# Side-chain replacements in an antibody Fv directed at a PadR regulator

The target was a PadR N-terminal domain-containing transcription regulator from Bacillota: MYFEGSELMNSQLKKGMLEYCVLATLRTSDSYGYQIIKDTSGVIDLSDSTLYPILKRLEKQEAIESYSVEHNGRLRKYYHLTETGLADIQGFLDDWQQVMTVYDYIKGAN

The starting antibody Fv was: VH: QVQLVQSGAEVKKPGASVKVSCKAFGYTSTNYIIHWVRQAPGQGLEWVGWILMNKGQTRYAQKFQGRVTMTRDTSISTAYMELSRLRSDDTAVYYCARLDKQAGRASSSWGQGTMVTVSS VL: DIQMTQSPSSVSASVGDRVTIACQASQYIYGNLNWYQQRPGKAPQLLIYKASLLKSGVPSRFSGSGSGTDFTLTINSLQPEDFATYYCQQNYELRRTFGGGTKLEIK

Computed backbone of the complex, before any changes:
Amino acid sequence: MYFEGSELMNSQLKKGMLEYCVLATLRTSDSYGYQIIKDTSGVIDLSDSTLYPILKRLEKQEAIESYSVEHNGRLRKYYHLTETGLADIQGFLDDWQQVMTVYDYIKGAN
Amino acid sequence: QVQLVQSGAEVKKPGASVKVSCKAFGYTSTNYIIHWVRQAPGQGLEWVGWILMNKGQTRYAQKFQGRVTMTRDTSISTAYMELSRLRSDDTAVYYCARLDKQAGRASSSWGQGTMVTVSS
Amino acid sequence: DIQMTQSPSSVSASVGDRVTIACQASQYIYGNLNWYQQRPGKAPQLLIYKASLLKSGVPSRFSGSGSGTDFTLTINSLQPEDFATYYCQQNYELRRTFGGGTKLEIK
Repeated sequence: MYFEGSELMNSQLKKGMLEYCVLATLRTSDSYGYQIIKDTSGVIDLSDSTLYPILKRLEKQEAIESYSVEHNGRLRKYYHLTETGLADIQGFLDDWQQVMTVYDYIKGAN
Repeated sequence: QVQLVQSGAEVKKPGASVKVSCKAFGYTSTNYIIHWVRQAPGQGLEWVGWILMNKGQTRYAQKFQGRVTMTRDTSISTAYMELSRLRSDDTAVYYCARLDKQAGRASSSWGQGTMVTVSS
Repeated sequence: DIQMTQSPSSVSASVGDRVTIACQASQYIYGNLNWYQQRPGKAPQLLIYKASLLKSGVPSRFSGSGSGTDFTLTINSLQPEDFATYYCQQNYELRRTFGGGTKLEIK
């Protein structure tokens, strides 16, 4: 089942959230592009054109690393969550209270 | 190749403080975590805490909370661990280490250890 | 904290023997487990990461298995240099925790 609500989300806000969703999928085990898309589909809908720029940026930031595994004579690129990537997830979660404060301000609850 | 080189052994009296340094070689970036682990004579490995080198964010084991401070100086790629109000059961070898999930690659390393002896 | 329970605490064995060391996590950590070897007076050295992957240069007589909560290090055909202390360590959380260690002694 995929989440239709994500099509209405502002692309810049969605992009910021998507990076942490990708990191979260790697917390349990290493994965590859197709599997990452599949694993996130219950929360958000990712395409190849959205996913691979995210992976490139996360790799540049050293939040993830990549390696290749031979699979029946073909190479498949896997991604691994680094300790920096784990700290990034924790930082996002620690700051979540501040995100909710901004949300309430925008909504007009303050 | 990452290498971690630690400061030399220290002998301290109870109630004093000690500050151990850990210099990282072979890195061009500060996007990494240094863990501190200690080992009392004849005992197992005990995690003390970690510091994220680029942001200075830290987390300490509950047992050391309030007595340990971890800092860093990114200009010389060096992490520090300071332990205060020392007591005799703080006698241990203190290691700095990279304990990444990809530890089997070139990024995994341990410092040589720093012996801290606390005696009256 | 994720507690790591390691058994046995010590083993006496002879060169050529097969030794098995167990490690149990207090919660599910998937395959996020490392095994270290420590010789007296030396820093720990990585043997196995992600529960089953050998670090480059580690002899094939070392193997790791398990996932979830139950993990095993096996050393086939012990060599004189294998008499050391072995530790498991979870890296599912940044707050790393270690097993209590298993001292492998010559019989």

Antibody residues carry the prefix H: (heavy) or L: (light) and are numbered sequentially along each chain; target residues have no prefix. The site centred on the helix bearing Glu83, Thr84, Leu86, Ala87 and Asp88, and extended over neighbouring strands and loops. Initially, H:Ile33, H:His35, H:Asp100, L:Leu94 and L:Arg96 surrounded Glu83. Each design was made from and compared with the best so far, termed the parent. All structures and effects were computed rather than measured.

## 1. H:Q57P and L:R96H

Together, H:Q57P and L:R96H were predicted to be neutral and were not retained. Histidine lost the arginine's salt bridge to Glu83, while proline gave up only marginal contacts. New packing of H:Lys101 on Glu83 and L:Tyr92 on Arg27 may have compensated.

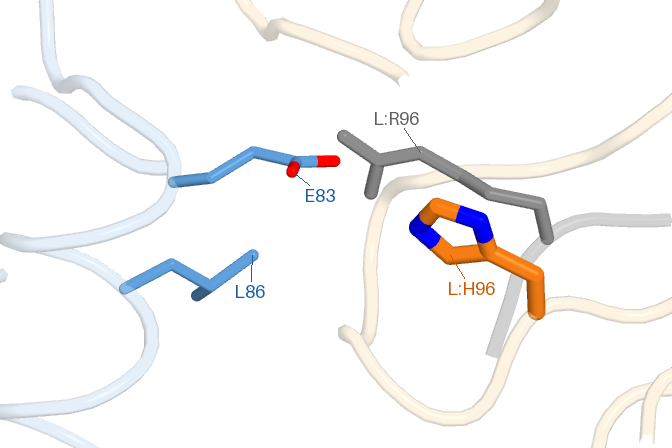
L:R96H is shown with Glu83 and Leu86, with the old side chain gray, the new orange and target residues blue. The close-ups each come from a single predicted structure, whose polar contacts are dashed; only those that persist from model to model count as bonds in the text.

## 2. H:Y32E and H:I33W

Predicted binding was greatly reduced by H:Y32E with H:I33W, and the parent stood. No reliable pose emerged. Tryptophan may have been too large where isoleucine had rested against Glu83, or the acidic site may have repelled the added glutamate.

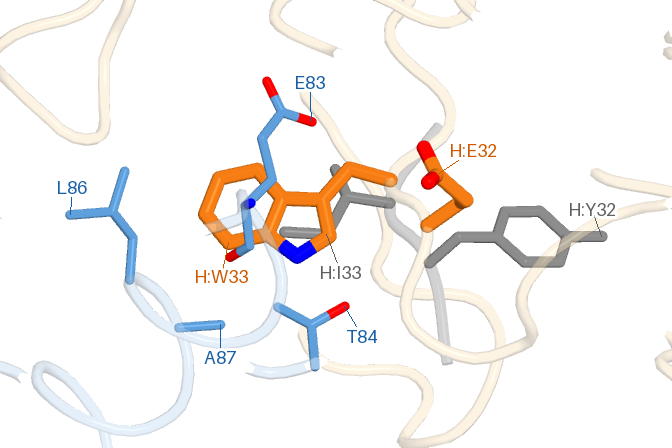
H:I33W and H:Y32E are overlaid on the parent's pose beside Glu83, Thr84, Leu86 and Ala87.

## 3. L:Y92L

The replacement L:Y92L was predicted to be beneficial and was carried forward. Tyrosine had only grazed Leu86, whereas leucine packed against Thr28, and L:Asn32 gained a hydrogen bond to the Thr28 backbone. The smaller side chain probably fitted this target loop more comfortably.

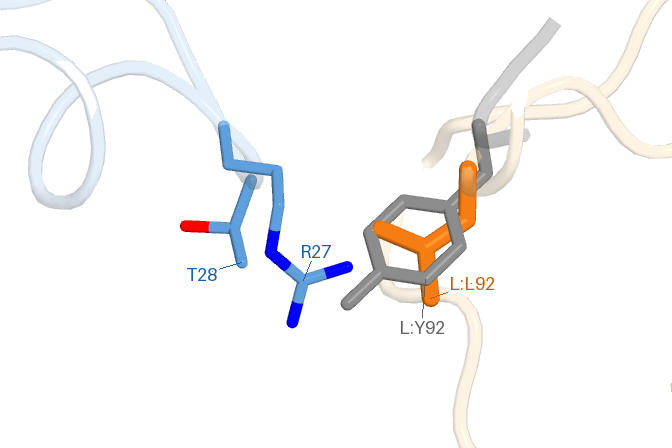
L:Y92L is shown with Arg27 and Thr28.

## 4. H:Q102S and L:L92Y

The design combining H:Q102S and L:L92Y was predicted to bind worse and was set aside. Serine exchanged the glutamine's packing on His80 for a hydrogen bond to Glu65. The restored tyrosine lay against Arg27, and both recently gained Thr28 contacts disappeared. Given design 3, this reversion was the likelier cause.

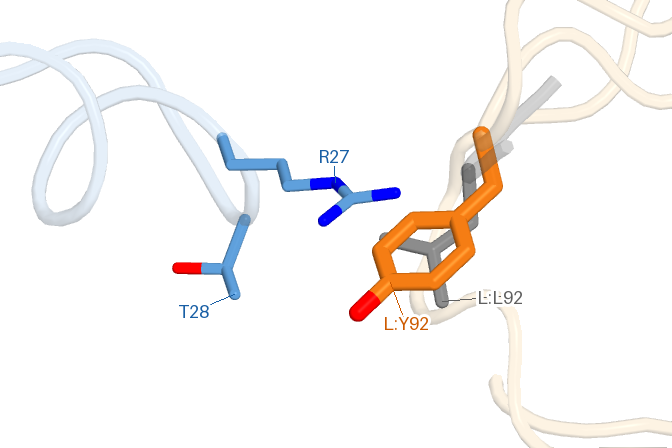
L:L92Y is shown with Arg27 and Thr28.

## 5. H:Q102S and L:N32H

Pairing H:Q102S with L:N32H improved predicted binding, giving a new parent. Serine again hydrogen-bonded to Glu65, and histidine preserved the bond to the Thr28 backbone, although L:Leu92 lost its packing there. Keeping that backbone bond may have mattered, but neither replacement was tested alone.

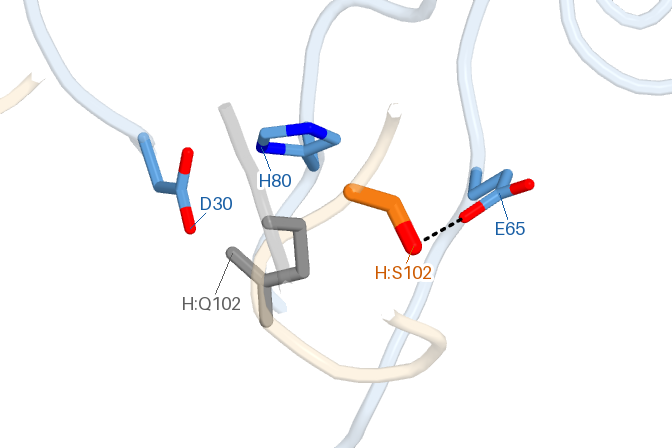
H:Q102S appears with Asp30, Glu65 and His80.

## 6. H:N31Q

H:N31Q was predicted to be harmful and was discarded. Asparagine had hydrogen-bonded to the Gln61 backbone, whereas glutamine merely lay against Glu62. The extra methylene presumably carried the amide past its partner, since a backbone group has little freedom to follow.

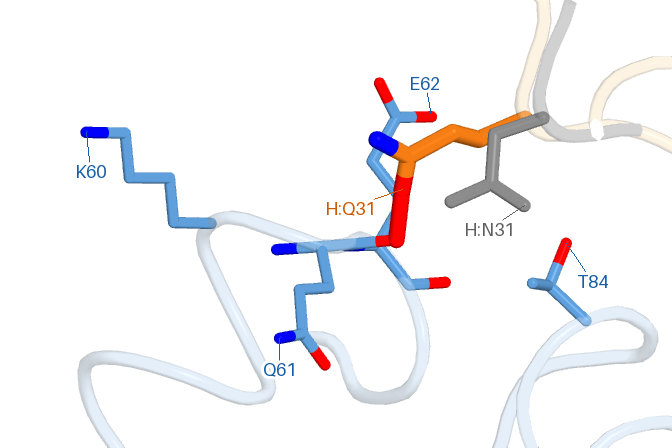
H:N31Q appears with Lys60, Gln61, Glu62 and Thr84.

## 7. L:L94H

With L:L94H, predicted binding fell sharply, so leucine stayed. It had packed against Glu83, Leu86 and Ala87; histidine kept the latter two but exchanged Glu83 for Gln90. The bonds from H:Asn31 and L:His32 to the Gln61 and Thr28 backbones also vanished, suggesting that a polar ring on this largely apolar patch unsettled the wider interface.

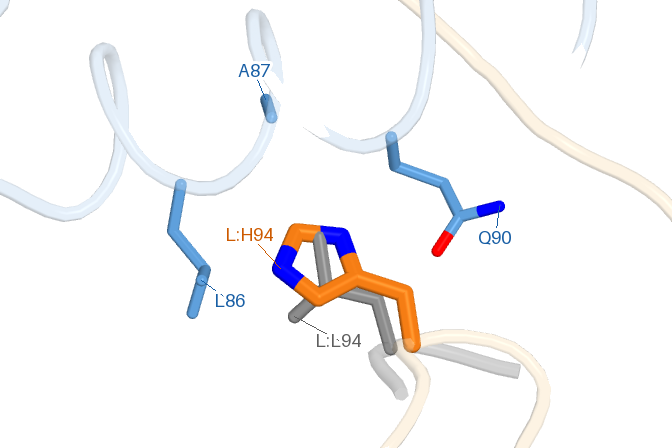
L:L94H is shown near Leu86, Ala87 and Gln90, with the parent overlaid on the new pose.

## 8. H:R105S and L:L94F

H:R105S and L:L94F were jointly predicted to be strongly deleterious and were dropped. The complex could not be modelled with confidence. Because H:Arg105 had made no persistent contact, suspicion fell on phenylalanine, which, though hydrophobic, may have been too bulky for the leucine's place on the helix.

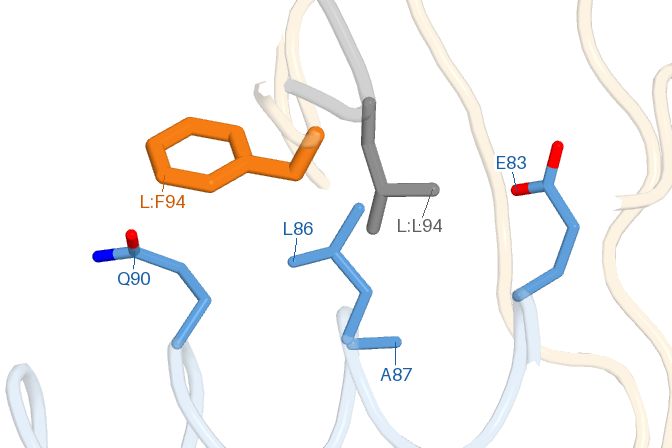
L:L94F is shown with Glu83, Leu86, Ala87 and Gln90.

## 9. H:L99S

H:L99S was predicted to be helpful and entered the parent. Both side chains only brushed Glu83, so direct contacts did not explain the gain. Nearby, H:Arg105 engaged Thr82 and the Leu81 backbone, H:Lys101 reached Glu65, and H:Ala103 left His80. A smaller residue may have allowed CDR-H3 to settle differently.

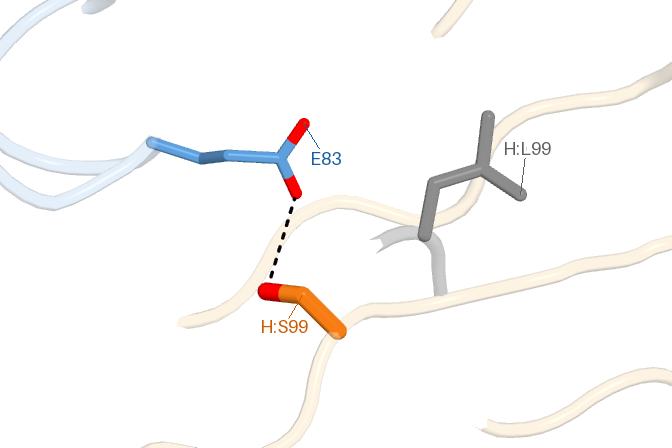
H:L99S appears beside Glu83.

## 10. H:W50F and H:K101I

The design carrying H:W50F and H:K101I was predicted to bind far worse and was rejected. Its placement was uncertain. In the parent, tryptophan had covered Ala87 and lysine had lain against Glu65. Either a smaller ring or the loss of positive charge beside a glutamate could have been responsible.

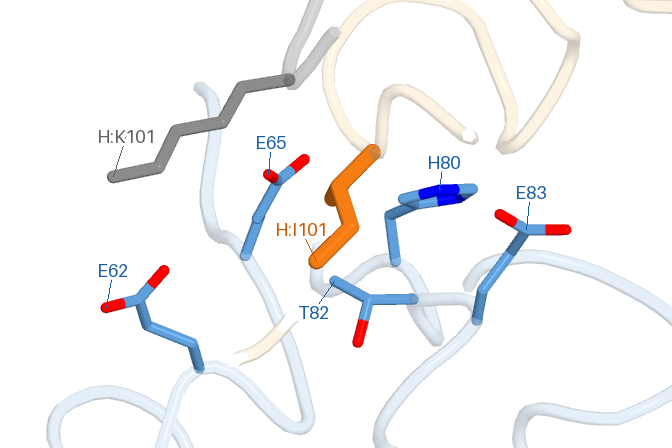
H:K101I is overlaid on the parent's pose with Glu62, Glu65, His80, Thr82 and Glu83.

## 11. H:S29D and H:I33Y

H:S29D with H:I33Y greatly reduced predicted binding, and neither was kept. Aspartate lost the serine's hydrogen bond to Glu62, plausibly through charge repulsion. Tyrosine still touched Glu83 and added hydrogen bonds to Thr84, but the pose shifted, breaking the H:Asn31 hydrogen bonds and the H:Lys55 salt bridge to Asp88. New contacts, including a salt bridge from H:Lys101 to Glu65, apparently could not offset these losses.

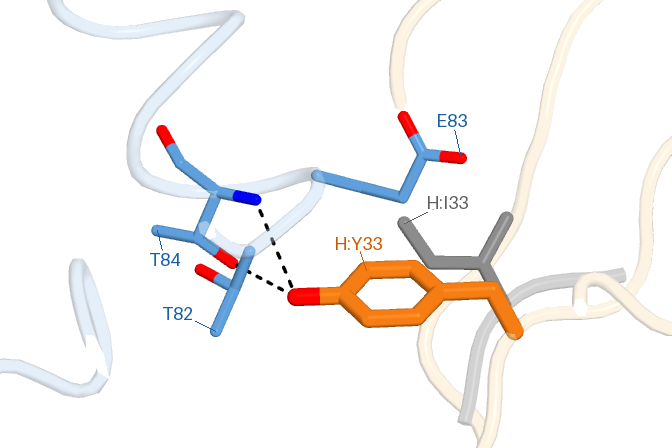
H:I33Y is shown near Thr82, Glu83 and Thr84, with the parent overlaid on the new pose.

## 12. H:S102Q and L:N91S

Predicted binding was improved by H:S102Q with L:N91S, and both were adopted. H:Ser102 had by then lost stable contact with the target. The restored glutamine packed against Glu65, bonded to it through its own backbone, and hydrogen-bonded to the Ser66 backbone. Its length may have suited this strand, although L:Ser91, itself without lasting target contact, could have helped indirectly.

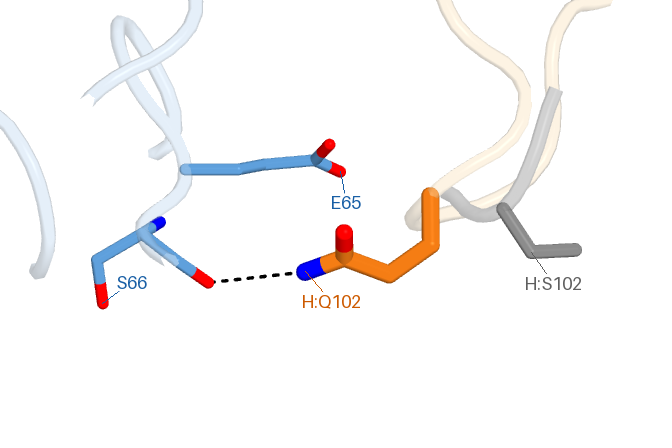
H:S102Q appears with Glu65 and Ser66.

## 13. H:Q102S and L:R95P

The combination of H:Q102S and L:R95P was predicted to be very harmful and was abandoned. Serine kept only the backbone-mediated bond to Glu65. Neither L:Arg95 nor the proline held the target, but adjacent L:Leu94 lost all its packing, suggesting that proline distorted CDR-L3.

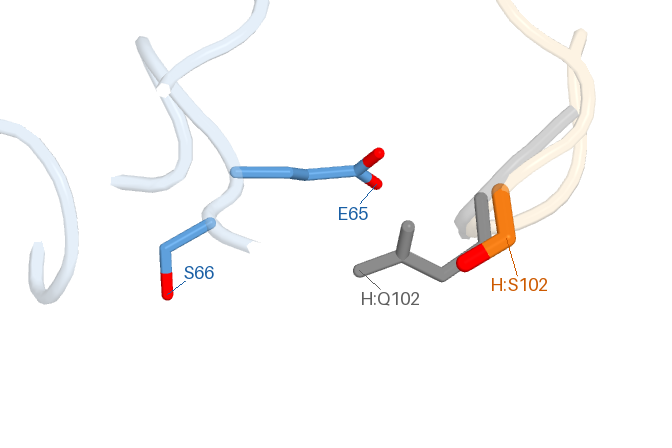
H:Q102S appears with Glu65 and Ser66.

## 14. H:G104Y and L:R96S

H:G104Y together with L:R96S was predicted to be deleterious, leaving the parent in place. Tyrosine found no stable partner, and serine forfeited the salt bridge to Glu83. CDR-H1 gained hydrogen bonds to Glu83 and Thr84 but lost those to Gln61 and Glu62. The missing charge was a plausible cause, though it was not isolated.

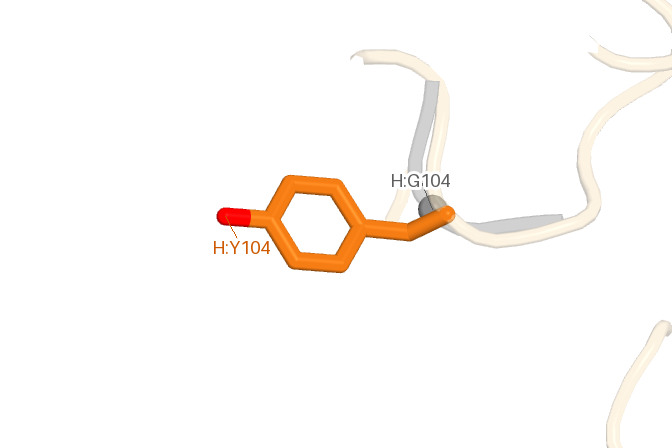
H:G104Y is shown with the parent overlaid on the new pose and no target residue near enough to draw.

## 15. H:K55R

Predicted binding was essentially unchanged by H:K55R, and lysine was retained. Both residues formed a salt bridge with Asp88, suggesting that charge mattered more than shape here.

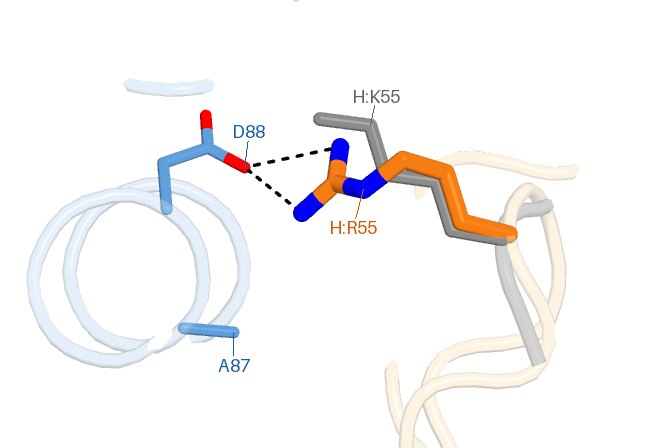
H:K55R appears with Ala87 and Asp88.

## The preferred design and the requirements of the site

Design 12 ranked highest and was predicted to bind far better than the start, from which it differed by H:L99S, L:N32H, L:N91S and L:Y92L. Its interface was modelled with confidence.

Its sequence was: VH: QVQLVQSGAEVKKPGASVKVSCKAFGYTSTNYIIHWVRQAPGQGLEWVGWILMNKGQTRYAQKFQGRVTMTRDTSISTAYMELSRLRSDDTAVYYCARSDKQAGRASSSWGQGTMVTVSS VL: DIQMTQSPSSVSASVGDRVTIACQASQYIYGHLNWYQQRPGKAPQLLIYKASLLKSGVPSRFSGSGSGTDFTLTINSLQPEDFATYYCQQSLELRRTFGGGTKLEIK

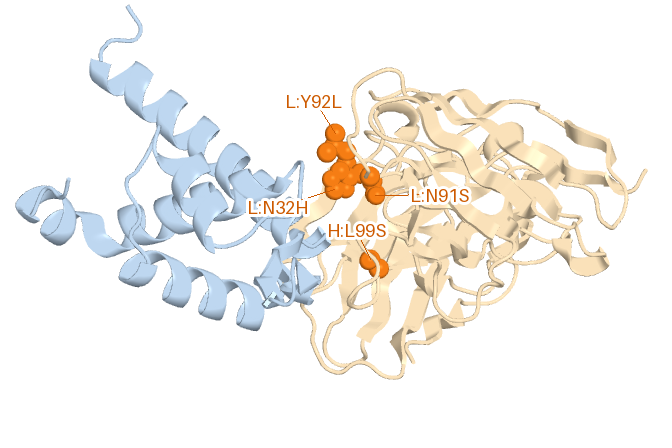
The final complex shows the target in pale blue, the antibody in pale orange and the replaced side chains as orange spheres.

The predictions favored aliphatic side chains against the central helix, at H:Ile33 and L:Leu94, with H:Trp50 over Ala87. The target's acids were met by positive or hydrogen-bonding partners: L:Arg96 and H:His35 at Glu83, H:Lys55 or an arginine at Asp88, H:Arg59 at Asp94, and L:Lys50 at Asp30. Even so, L:Arg96 was dispensable in one pairing.

Around this core, the models favored the short polar residues H:Ser29 and H:Asn31 near Gln61 and Glu62, leucine over tyrosine at L:92, and a hydrogen-bonding residue at L:32 for the Thr28 backbone. In CDR-H3 they favored a small H:Ser99, accompanied by H:Gln102 and H:Arg105 reaching the target's strands.

They disfavored a ring at L:94 and a longer amide at H:31. On the weaker evidence of paired replacements, they also argued against aromatics at H:33, added acids in CDR-H1, and proline next to L:Leu94.